# Substitutions in a minibinder against an anti-sigma factor antagonist

The target is an anti-sigma factor antagonist from Deferribacterales, possibly a single domain of it.

Target sequence: MWEYKNEGGITTVITPPKSINYDTLEDFRKLVRELAESGCVKAVINMNRTIYIDSSGLGTLVKAAADLRHSGGDLRLAAVSPGITDILRITSLHKVLKVYKDTESALKSYG

Starting binder: RRRRRRSRRERERERRRRRRRERNRRRDRLFRRLRSALHRFVEYLERYESGHPGPNKKELRKQLRKAKKALEKAVDNFLKMLD

All structures and effects here are model predictions, untested by experiment.

## The second helix and the hydrophobic center

Should V75Y and D76W be adopted, the target is predicted to be held far more weakly than by the starting design, our first reference. On the binder's second helix, V75 rests against target S92 and K95, and D76 forms a salt bridge with that lysine. The aromatics remove the charge pairing and may crowd the site, and no reliable complex emerges.

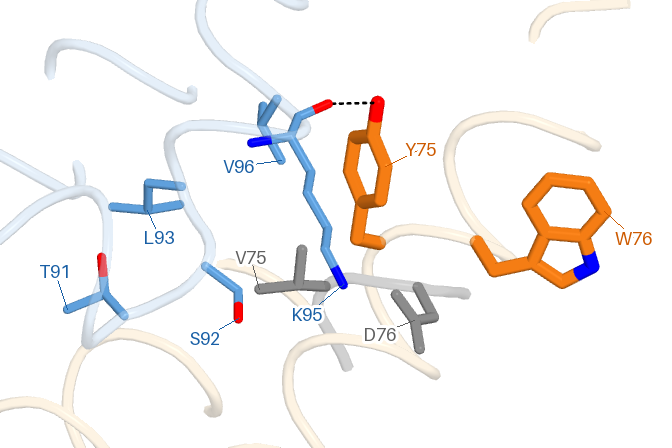
V75Y and D76W near target S92 and K95, with old side chains in gray, new ones in orange and target residues in blue. Here and below, any dashes link polar atoms that lie close in one sampled model; the description keeps to bonds found in a majority of the models.

The next step evaluates L38M with F78M, and this binder is expected to bind more weakly than the reference. Binder L38, on the first helix, meets target L58, T91 and L93, while F78, on the second, covers target V62, A66 and V96. Flexible methionines may fill these patches less snugly, though their placement is uncertain.

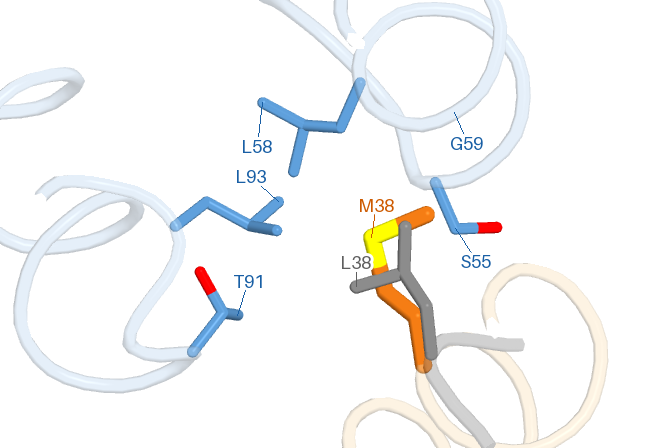
L38M beside target L58, T91 and L93.

The substitution set E72A and L82R is predicted to underperform the reference by a wide margin. Binder E72 only grazes target S92, whereas L82, in the terminal loop, lies against target A66. Arginine would bring charge to a nonpolar contact near target R69, but without a dependable structure that explanation is tentative.

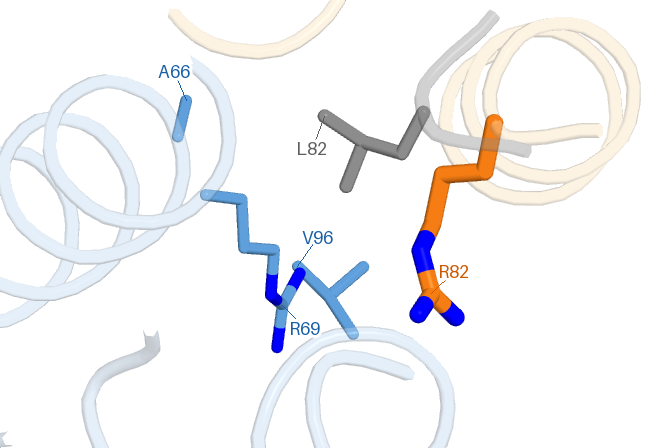
L82R near target A66, R69 and V96.

It is the F41L and F78L variant that is assessed next, and its computed binding is weaker than the reference's. Binder F41, on the first helix, sits against target I90 and T91. Both substitutions trade a broad ring for a smaller side chain, plausibly covering less of the target; the binding mode is unresolved.

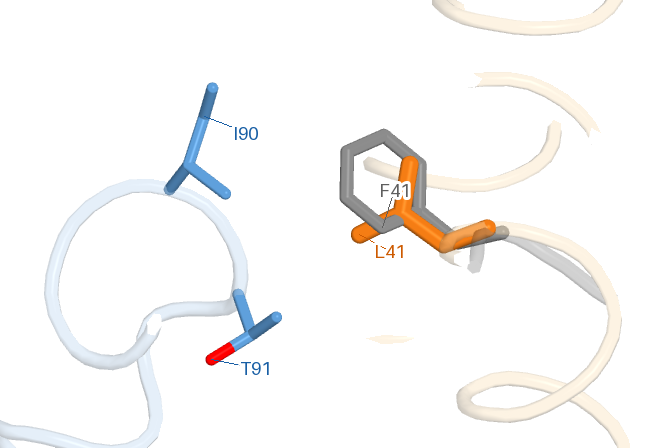
F41L beside target I90 and T91.

Once F41V and E72Q are introduced, the modelled interaction weakens. V41 loses target I90 and only brushes T91, while Q72 makes glancing contact with target S92 and K95. Binder L45 picks up target I90, L79 reaches target V96 and R27 pairs with target D67, but V75 loses target S92. These gains apparently cannot replace the ring.

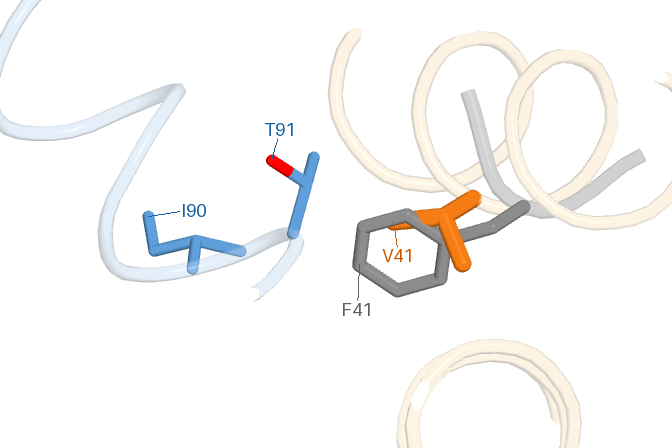
F41V with target I90 and T91.

## The first helix and its neighbors

Predicted binding, given F31L and N77D, drops. Binder F31 lies on target V62 and K63, where a ring can cover both the valine and the lysine's hydrocarbon stem. N77 has no lasting target contact, so the lost ring is the likelier cause, though the variant cannot be placed with confidence.

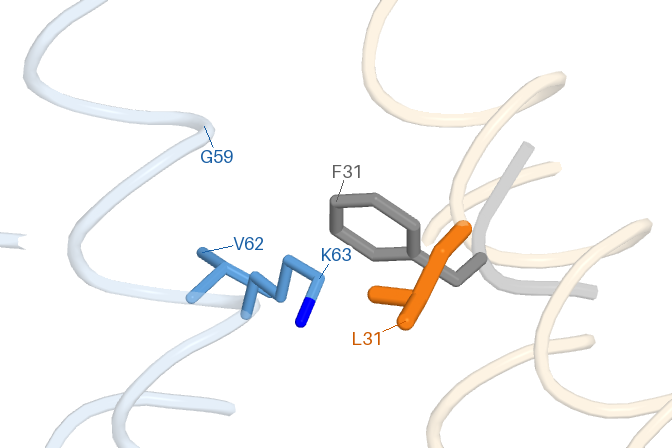
F31L against target G59, V62 and K63.

Should L38G and E72R be adopted, the computed grip on the target will be much weaker. Glycine removes the side chain that meets target L58, T91 and L93, and tends to destabilize helices. Arginine also reverses a charge near target K95. No convincing complex is found.

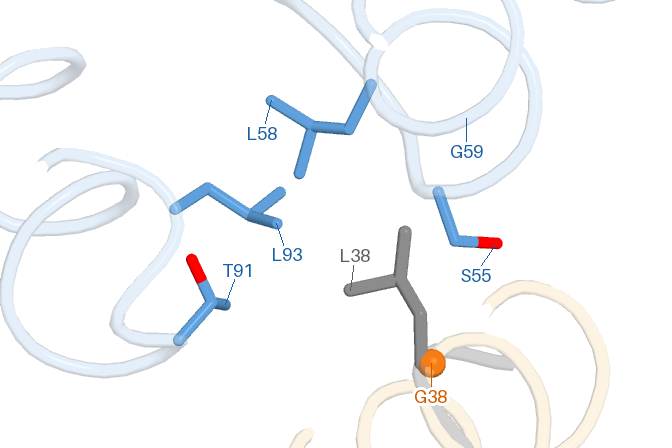
L38G, laid onto the earlier design's pose, near target L58, T91 and L93.

With F41M and E72I evaluated, the binder is predicted to bind far more weakly than the reference. Methionine may replace the ring poorly at target I90 and T91, and isoleucine puts a nonpolar group beside target S92. The geometry is too uncertain to say which matters more.

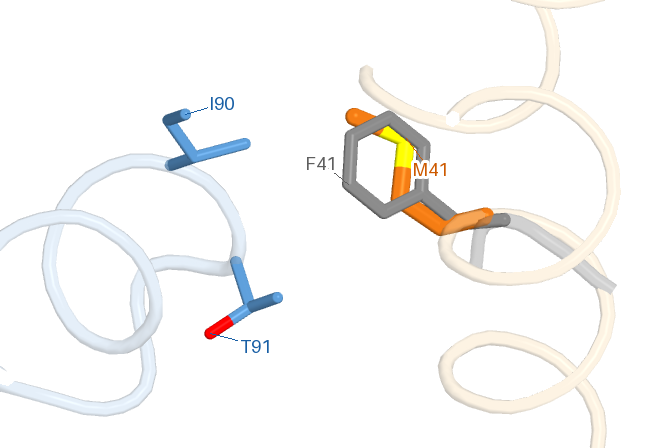
F41M next to target I90 and T91.

The pair F31L and L71G falls well short of the reference in prediction, with no trustworthy pose. Binder L71, on the second helix, normally touches target T91. This step fares worse than the earlier one containing F31L, suggesting that glycine costs packing or helix stability, although N77D is also absent here.

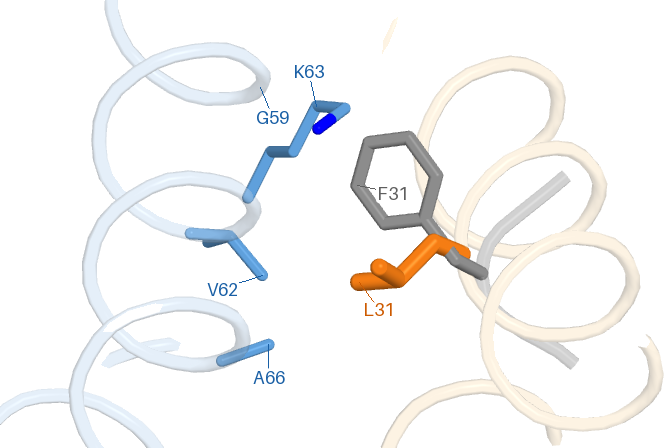
F31L near target G59, V62, K63 and A66.

## The edges near target H70 and K95

For the N24M and L79V variant, predicted binding is much stronger than the reference's. Binder N24, on the first helix, scarcely reaches target H70, while M24 packs against it, as suits a long nonpolar side chain beside a ring. V79 keeps the leucine's contact with target K95.

Binder R27 meanwhile leaves target H70 to lie against A66 and hydrogen-bond to its backbone, despite approaching the like charge of target K63. The contacts point toward M24, but neither substitution is tried alone. Both carry forward into the new reference.

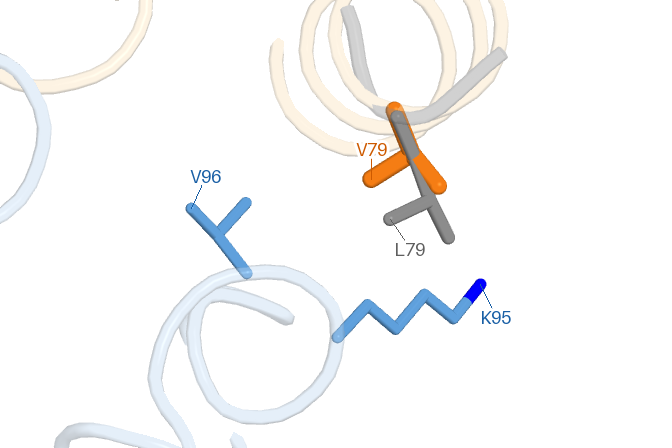
L79V beside target K95 and V96.

Once F31N and L71M are introduced, the predicted interaction weakens sharply. In the reference, binder F31 spans target G59, V62 and K63, a surface that small, polar asparagine probably covers badly. Methionine also alters the side chain facing target T91, and no clear binding mode remains.

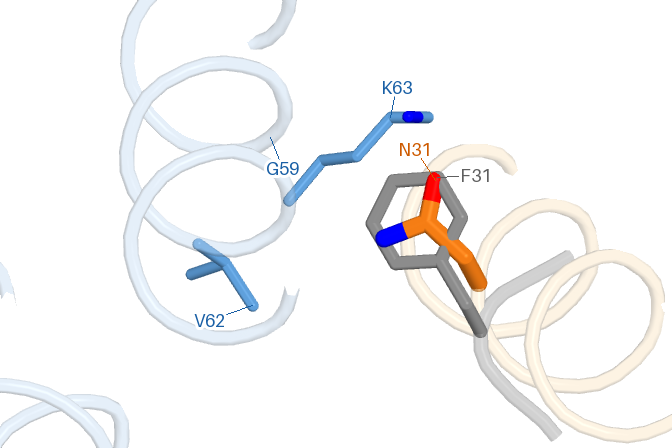
F31N facing target G59, V62 and K63.

Computed binding, given K68Y and V75A, drops steeply. Binder K68 hydrogen-bonds to the backbone of target I90, which tyrosine may not reproduce, and alanine offers target S92 and K95 less surface than valine. The variant's own contacts cannot be established.

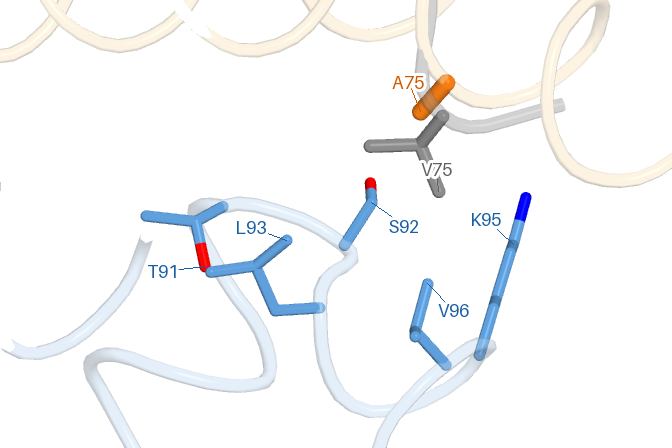
V75A, laid onto the earlier design's pose, near target S92 and K95.

Should R27Q and F78Y be adopted, the target is expected to be held far more loosely. Binder R27 now forms a salt bridge with target D67 alongside its contacts with A66, and neutral glutamine cannot supply that charge. Tyrosine adds a hydroxyl at the nonpolar patch of target V62, A66 and V96. Either could hurt, and the model settles on no firm arrangement.

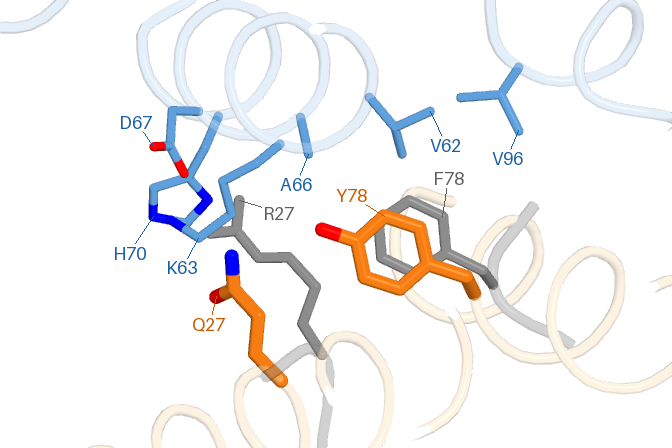
R27Q and F78Y among target V62, K63, A66, D67, H70 and V96.

## Around target S55, V62 and L93

This step evaluates H39V with V79E, and predicted binding is weaker than the reference's. Binder H39 hydrogen-bonds to target S55 and rests on S55 and S56; valine cannot make that bond and only skims S55. E79 forms no salt bridge with target K95, shifting instead onto nonpolar V96. Binder L82 also reaches target V96, while F78 loses it.

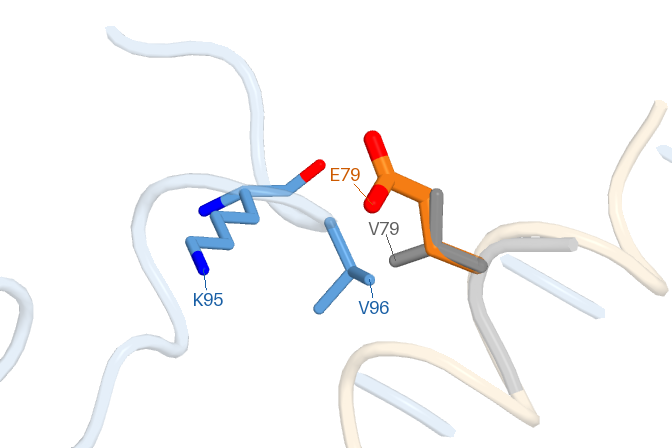
V79E near target K95 and V96.

The set R20K and L34M, both on the first helix, is predicted to outperform the reference. Binder L34 only grazes target V62 and L93, whereas M34 settles against V62, perhaps thanks to its longer, flexible chain. K20 brushes target H70, where R20 had no persistent contact, and F78 loses target A66. M34 seems the likelier contributor, though it is not isolated. Both substitutions join the reference.

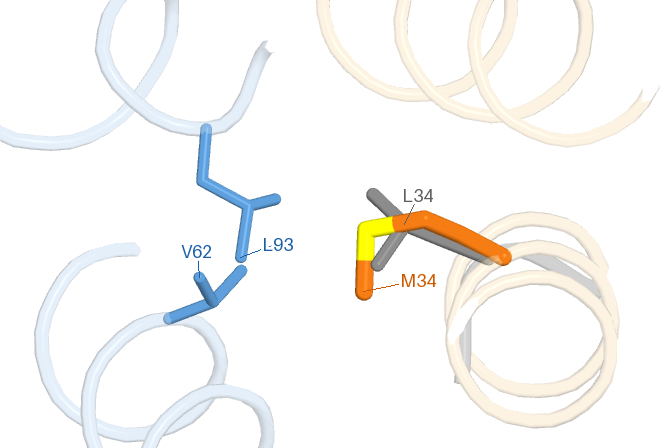
L34M with target V62 and L93.

It is M24Y with V75L that comes next, and its modelled binding is far weaker than the reference's. Y24 loses the methionine's contact with target H70. L75 keeps target S92 and trades K95 for L93 and V96, while binder D76 loses its salt bridge and F78 moves from target V96 to A66. A new hydrogen bond from binder E72 to target S92 and packing of L45 on target I90 apparently do not compensate.

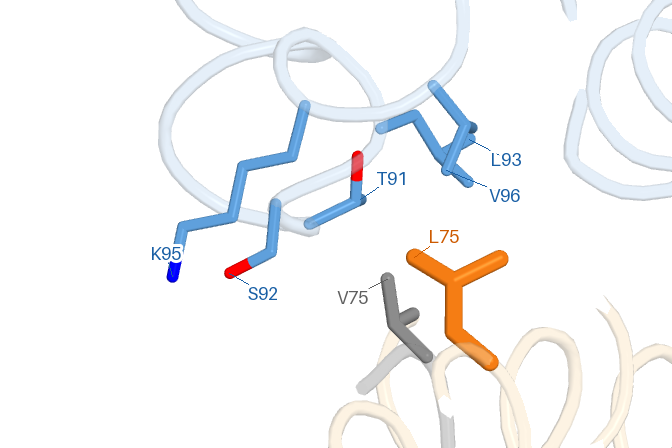
V75L among target S92, L93, K95 and V96.

Once L38Y and E72T are introduced, the computed interaction weakens greatly. Tyrosine is probably too bulky and polar for the space by target L58, T91 and L93, while threonine shortens a side chain that only skirts target S92. No credible pose is available to check this.

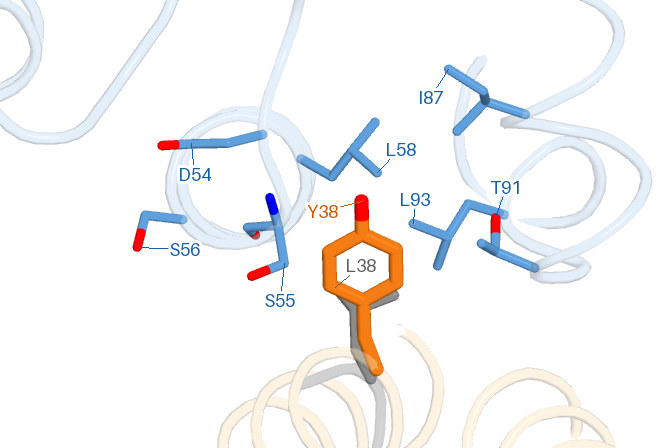
L38Y, laid onto the earlier design's pose, near target L58, T91 and L93.

## What this target wants from a binder

The best design carries R20K, N24M, L34M and L79V. It is predicted to bind far better than the start, with a confidently modelled interface.

Final binder: RRRRRRSRRERERERRRRRKRERMRRRDRLFRRMRSALHRFVEYLERYESGHPGPNKKELRKQLRKAKKALEKAVDNFVKMLD

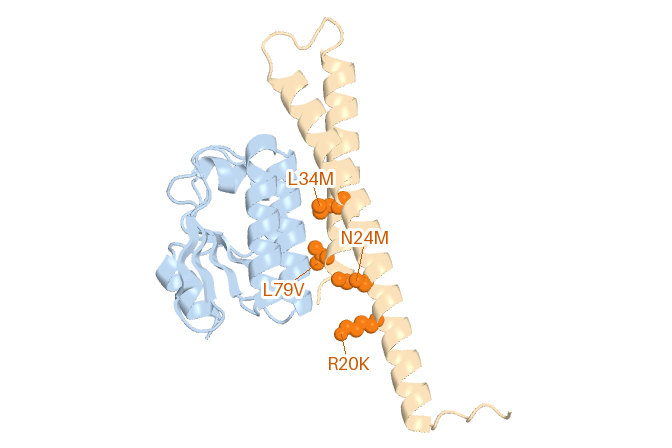
The final complex, with the target pale blue, the binder pale orange and side chains that differ from the start as orange spheres.

The predictions favor a closely fitted nonpolar center: binder F31 over target G59, V62 and K63, L38 against L58, T91 and L93, F41 on I90 and T91, and F78 on V62 and V96. They also favor methionines at binder 24 and 34, reaching target H70 and V62, and compact valines at binder 75 and 79 beside target K95. Binder V42, L71 and L82 round out the packing.

Around that center, the favored designs keep binder R27 paired with target D67, D76 with target K95, and H39 hydrogen-bonded to target S55. The predictions argue against replacing the phenylalanines, resizing L38 or V75, putting glycine in the helices, or giving up those polar partners. Since every step combines substitutions, these preferences are firmest where several variants agree.